The target was a bacterial DUF4252 domain-containing protein.

Target sequence: MKRTLLIFLLLPFLSFCQTENKSFTFQGLNWGDTETKVKSTIEDLETASNGLTKTTVINNLNAELLLQVNNDALERISYTFTEQHGNENVYIEDLKKVKDLLTKRYGTPAVDELKWNNDLLKNDESRYGMAVSSGHLEYIATWSLPDTYIILNLASDQSKITHTLVYKSIKN

Starting binder sequence: GEEEEEERERRRRRMRRELREARREYRRRVREINREAGGEEGRRRRAELRARFLLYFIARAILLNDDDDLIERLKREAEEYLAQ

Structure prediction before any mutation:
Amino acid sequence: MKRTLLIFLLLPFLSFCQTENKSFTFQGLNWGDTETKVKSTIEDLETASNGLTKTTVINNLNAELLLQVNNDALERISYTFTEQHGNENVYIEDLKKVKDLLTKRYGTPAVDELKWNNDLLKNDESRYGMAVSSGHLEYIATWSLPDTYIILNLASDQSKITHTLVYKSIKN
Amino acid sequence: GEEEEEERERRRRRMRRELREARREYRRRVREINREAGGEEGRRRRAELRARFLLYFIARAILLNDDDDLIERLKREAEEYLAQ
Repeated sequence: MKRTLLIFLLLPFLSFCQTENKSFTFQGLNWGDTETKVKSTIEDLETASNGLTKTTVINNLNAELLLQVNNDALERISYTFTEQHGNENVYIEDLKKVKDLLTKRYGTPAVDELKWNNDLLKNDESRYGMAVSSGHLEYIATWSLPDTYIILNLASDQSKITHTLVYKSIKN
Repeated sequence: GEEEEEERERRRRRMRRELREARREYRRRVREINREAGGEEGRRRRAELRARFLLYFIARAILLNDDDDLIERLKREAEEYLAQ
């Protein structure tokens, strides 16, 4: 009886406290906020062709923040990490640090996959950074909140490693 | 212009190819579950697998294309494939 009660309390707590009773917030912003609200809330934003952007640091990693306001409503926020490493395995360490942060905040990711497009290096973990840069390997993790998809990705684009975190509003 | 439209078409073709590949993997995993588990356990494992594949499709669409109308169309196509 006592053990059954403990299990019951943990399951509802994890489910309700993380997602169902609160809208997603980002640094004081909510989905649907106007461009004026975004500019007044986050300092030093610059206007670019694809949104409002800022060089920043998150989790001790250099990144470019991009906030996209469509029809005067905030609907997508992304970080493009700008770290440059001689050892390509360090990009995987960066990804794992961000994944740990997101897991602490939002719980276990619903998708947490290594996608092998070519498995030549699969049995040699010391070369996984090279596998990413060559396009053989991609990391992807996702969280699904009631009003938000969160996607963390490490991949390559034309042999350049790309490390991206995206928050996307879910339209109802 | 024409270059932007061609790029959108290339992204759509890539997404459709990835969707077909993912559908084949999904069906393979369903067959494995059917061999290994029946009853409530089999139903639970298939439901979890379907949820994970749907979320993976949505994530791919968001990463590959930020056009909401195209993303929604690909979500519906993924749901149709998985419902077969």

All structures and outcomes were computed rather than measured, with each effect drawn from comparing predicted interfaces.

With I58→V + R60→E + I62→L introduced into the binder's second helix, the predicted verdict for binding was a large impairment. In the starting design, I58 had rested against target Y149, I62 against target Y149, I151 and K168, and R60 had formed a salt bridge with target E138. The variant could not be placed reliably. Turning an acid toward E138 was a plausible cause, though the swaps were not separated.

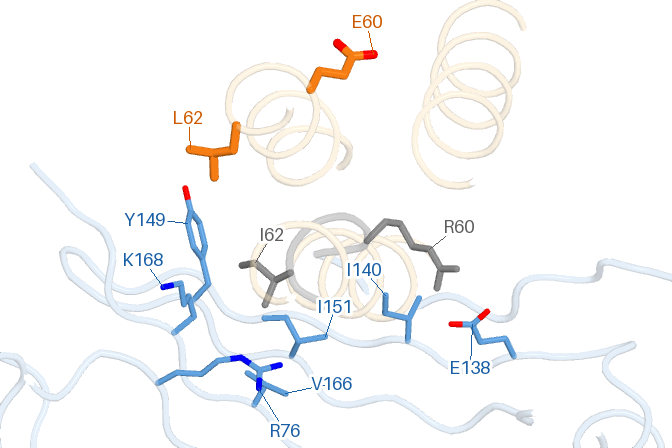
I62→L and R60→E, laid onto the earlier pose near target E138, Y149 and I151, with old side chains gray, new ones orange and target residues blue. These views use one predicted model apiece and draw its polar contacts as dashes; the text counts only contacts that most of the models share.

When R52→A + A59→V + L63→F was made, recognition of the target was predicted to deteriorate sharply. Binder R52 had paired with target E113, A59 had touched target I151, and L63 had lain against target I140, I151 and N153. No dependable pose remained. Alanine lets a helix approach a strand closely, so branched valine may have been too bulky.

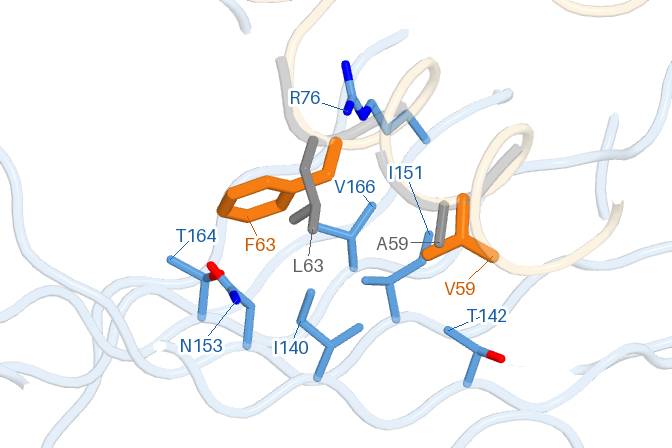
L63→F and A59→V beside target I140, I151 and N153.

Predicted binding strength for the A59→L + D68→R variant seemed far lower than for the starting design, and its position on the target was uncertain. Leucine may have crowded target I151. Binder D68, in the third helix, had sat near the like-charged target E75 but also formed salt bridges with target K168 and K171, which arginine could not preserve.

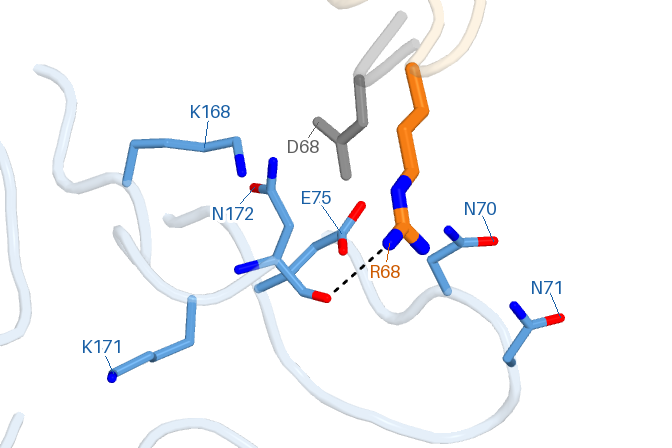
D68→R near target E75, K168 and K171.

With L63→Y + N65→F introduced, the computed verdict was improvement, and this became the best design so far. Binder Y63 kept the contact with target N153 and added a hydrogen bond to target T162. Loop position 65, previously without a stable partner, made a backbone hydrogen bond to target R76. The binder also shifted, and its R14 gained a salt bridge with target E138. The benefit may have come from this overall reseating, and neither swap could be credited alone.

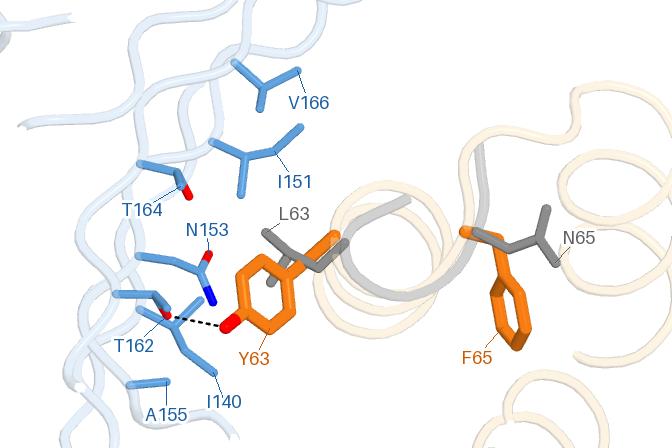
L63→Y and N65→F with target I151, N153 and T162.

When F53→L + I62→E was made on that new design, predicted recognition deteriorated greatly. Binder position 53 had no lasting contact either way. I62 had nestled against target Y149, I151 and K168, with a backbone hydrogen bond to target R76. Glutamate formed salt bridges with R76 and K168 but gave up that bond and Y149. As the binder moved, its Y63 reached target A155 and S156, while its L55 lost target V111 and T142 and its A59 lost T142. The new charge pairs apparently could not replace the close packing.

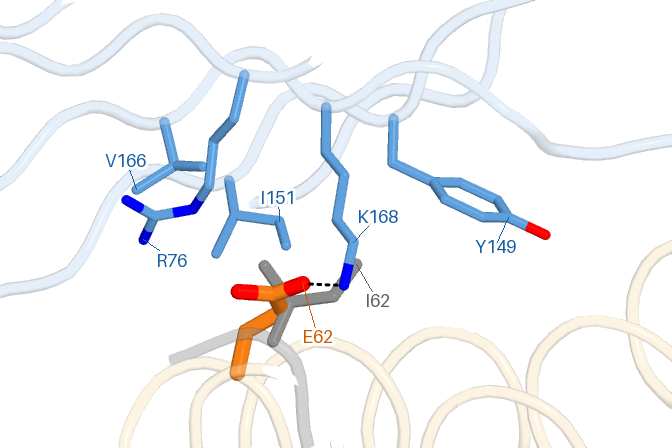
I62→E among target R76, Y149, I151 and K168.

Modelled binding for the R52→Q + A59→I variant seemed far weaker than for the best design so far, and no trustworthy pose emerged. Binder R52 had by now only grazed target L10 and V111, whereas A59 had fitted against target T142 and I151. Forcing isoleucine into that small space was the likelier problem.

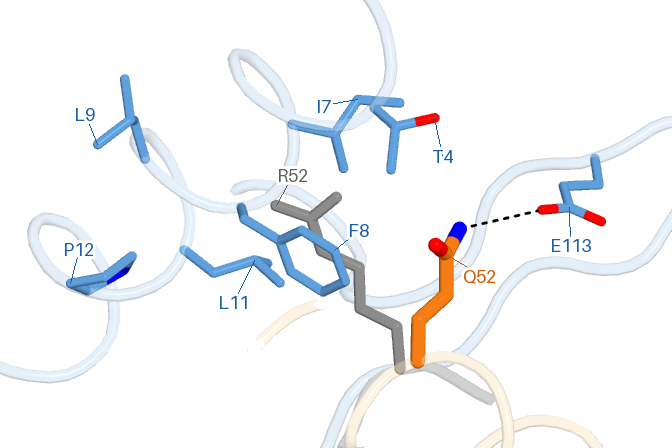
R52→Q near target L9, L11 and E113.

With E18→R + A59→F introduced, the predicted verdict was severe impairment, with no reliable placement. Binder E18, on the first helix, had formed a salt bridge with target K115, which arginine would be expected to repel. Phenylalanine also put a large ring where alanine had met target T142 and I151. Either could have been enough.

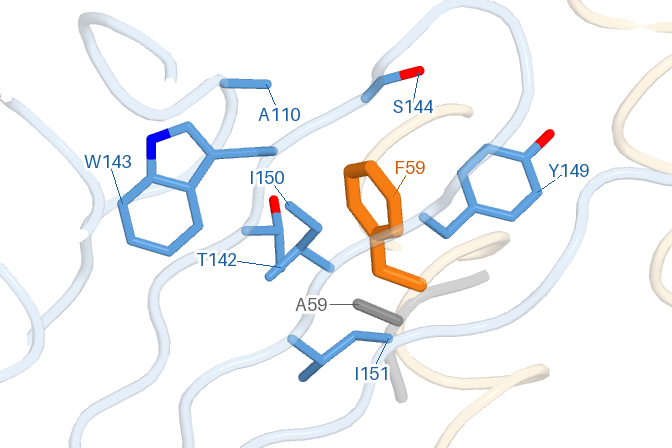
A59→F beside target T142, S144, Y149 and I151.

When R29→V + R52→A + F53→L was made, computed recognition fell steeply and no convincing complex was found. Binder R29 and F53 had held no consistent target contact, and R52 only a glancing one, so the contacts did not explain the loss.

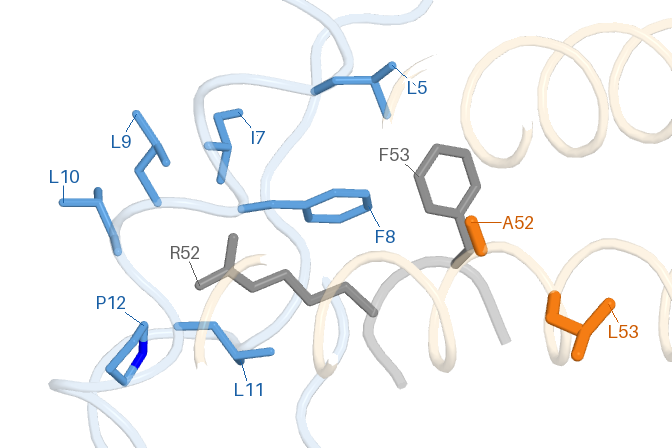
R52→A and F53→L, laid onto the earlier pose near target F8, L10 and L11.

Predicted binding strength for the E18→Q + R52→K + D66→E variant seemed lower than for the best design so far. Binder K52 gained a salt bridge with target E113, and E66 a hydrogen bond to target Q68. However, neutral Q18 lost the salt bridge with target K115, binder R14 parted from target E138, and binder A59 from target T142. The lost contacts may have mattered more than the new ones.

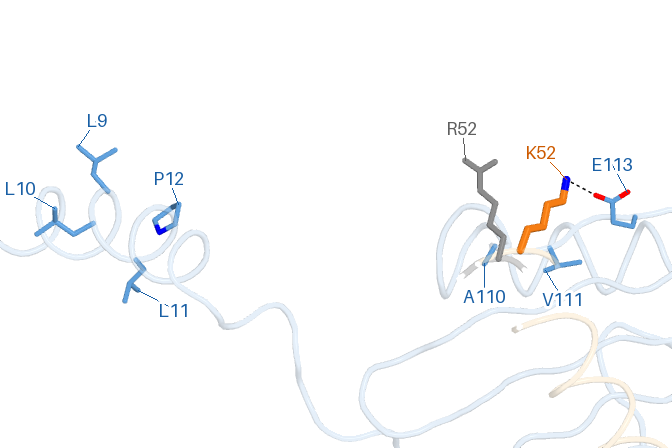
R52→K near target V111 and E113.

With E48→V + I62→L introduced, the modelled verdict was impairment. Binder E48 had merely brushed target L11, and valine made no regular contact. L62 kept target I151 and K168 but lost target Y149 and the backbone bond to target R76. Although binder D68 picked up a salt bridge with R76, binder L55 and A59 lost some packing. This suggested that isoleucine's shape mattered at position 62, beyond its being nonpolar.

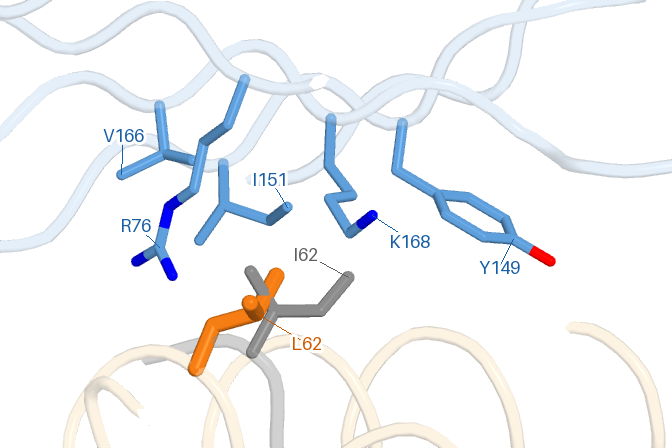
I62→L among target R76, Y149, I151 and K168.

When L49→I + R60→E + I62→L was made, recognition was predicted to deteriorate drastically, leaving no credible pose. Binder L49 had lacked a stable partner, but R60 had lain against target I140 and paired with target E138, despite the nearby positive target K115. The loss exceeded that of the preceding variant, which also carried I62→L, pointing toward the charge reversal as an added burden.

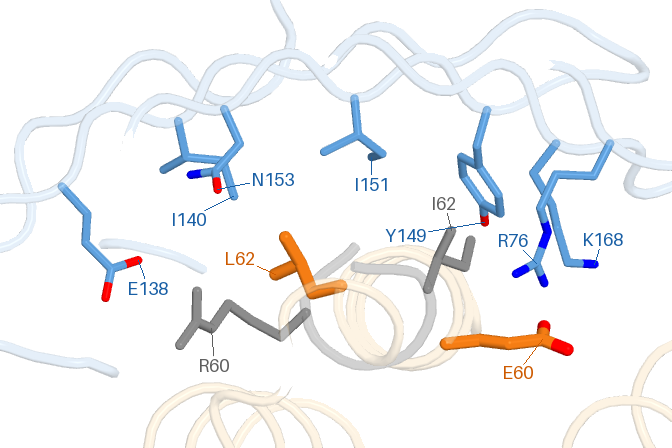
I62→L and R60→E beside target E138, I140, Y149 and I151.

Computed binding for the F53→Y + L55→E + Y63→F variant seemed much weaker than for the best design so far. Binder L55 had covered target V111, T142, S144 and Y149. Glutamate touched target A110 and V111 and hydrogen-bonded to S144, but left T142 and Y149. Binder F63 traded the bond to target T162 for contact with target T164, binder Y53 stayed unengaged, and binder E18 lost its salt bridge with target K115. Placing a charge on leucine's largely nonpolar patch was probably costly.

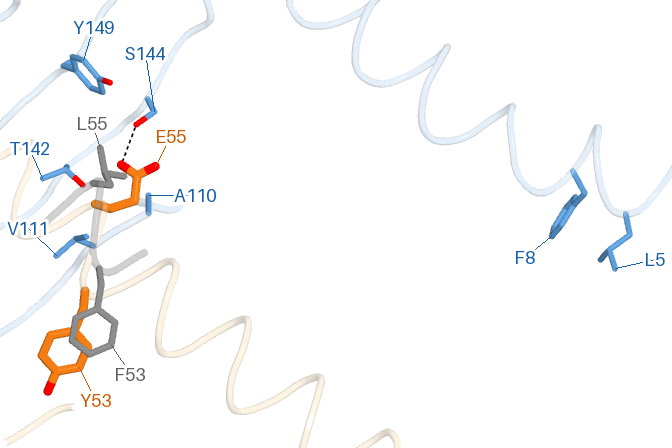
L55→E and F53→Y with target V111, T142, S144 and Y149.

With L55→N + D68→Y introduced, the predicted verdict was a large impairment, and the pose became unreliable. Polar asparagine was presumably a poor substitute against target V111 and Y149, and tyrosine could not maintain binder D68's salt bridge with target K168.

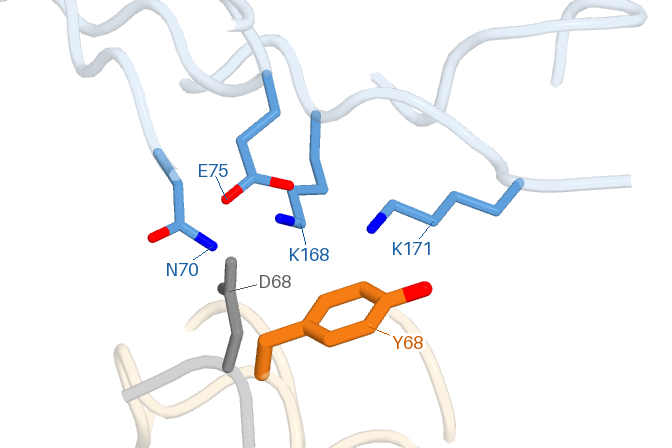
D68→Y near target E75, K168 and K171.

When R43→E + I58→V + Y63→L was made, predicted recognition improved, and all three swaps were carried forward alongside F65. Binder position 43 had no persistent contact before or after, and the smaller V58 still reached target Y149. The restored L63 gave up the hydrogen bond to target T162 and lay against target I151 and N153. That bond was evidently dispensable, and renewed nonpolar contact with I151 may have helped, though no swap was tested alone.

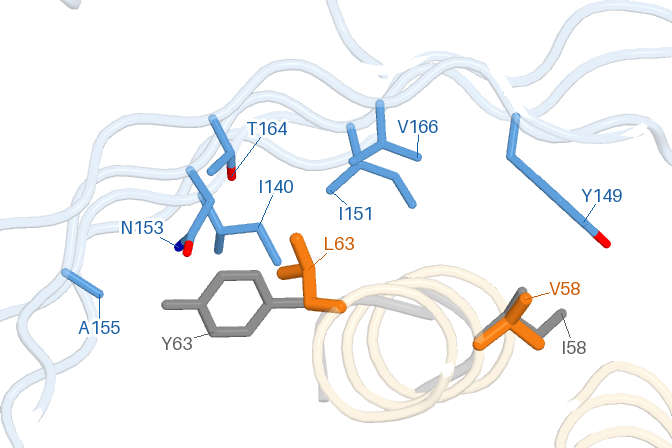
Y63→L and I58→V beside target Y149, I151 and N153.

Predicted binding strength for the F57→Y + Y81→A variant seemed higher than for the best design so far, and both swaps were kept. Neither binder position engaged the target consistently before or after, so the contacts offered no explanation.

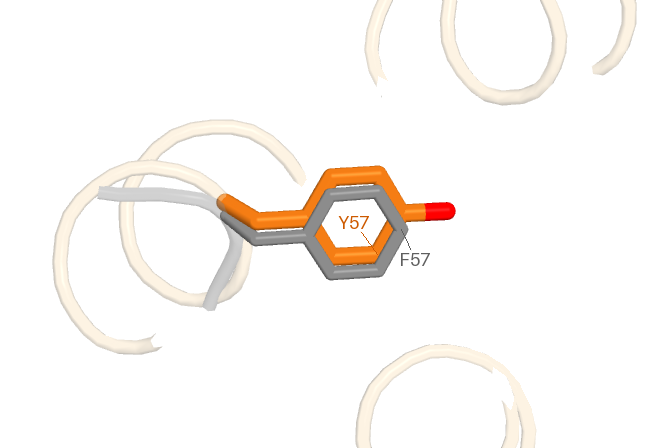
F57→Y, with no target residue close enough to be drawn.

That variant was the best overall and was predicted to bind far better than the start, with a confidently modelled interface. Its net changes were R43→E + F57→Y + I58→V + N65→F + Y81→A.

Final binder sequence: GEEEEEERERRRRRMRRELREARREYRRRVREINREAGGEEGERRRAELRARFLLYYVARAILLFDDDDLIERLKREAEEALAQ

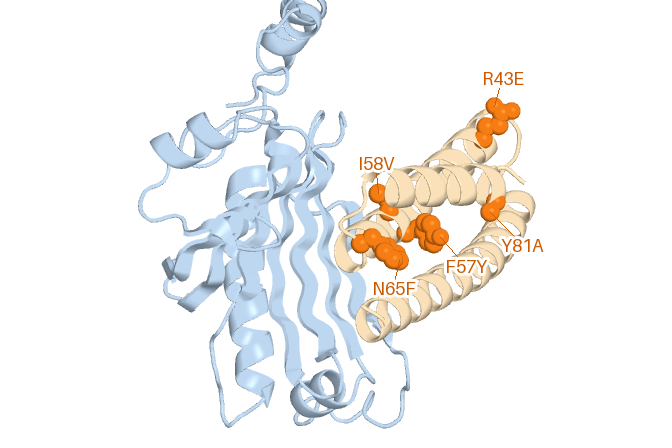
The whole final complex, with the target pale blue, the binder pale orange and side chains that differ from the start as orange spheres.

The predictions favored a binder helix laying nonpolar side chains across the target strands that carry V111, I140, T142, Y149 and I151. On the binder, that meant leucine at 55, the untested tyrosine at 56, valine or isoleucine at 58, a small alanine at 59, isoleucine at 62, and leucine at 63, where tyrosine was also accommodated. Around this core, binder I62 and F65 made backbone hydrogen bonds to target R76, and complementary charges paired binder R14 and R60 with target E138, binder E18 and E21 with target K115, and binder D68 with target K168.

The predictions disfavored variants that enlarged binder position 59, made 55 polar, replaced I62 with leucine or glutamate, or removed or reversed the charges at 18, 60 or 68. Because the swaps always came in groups, each preference remained an inference, but new salt bridges repeatedly failed to compensate when the central packing loosened.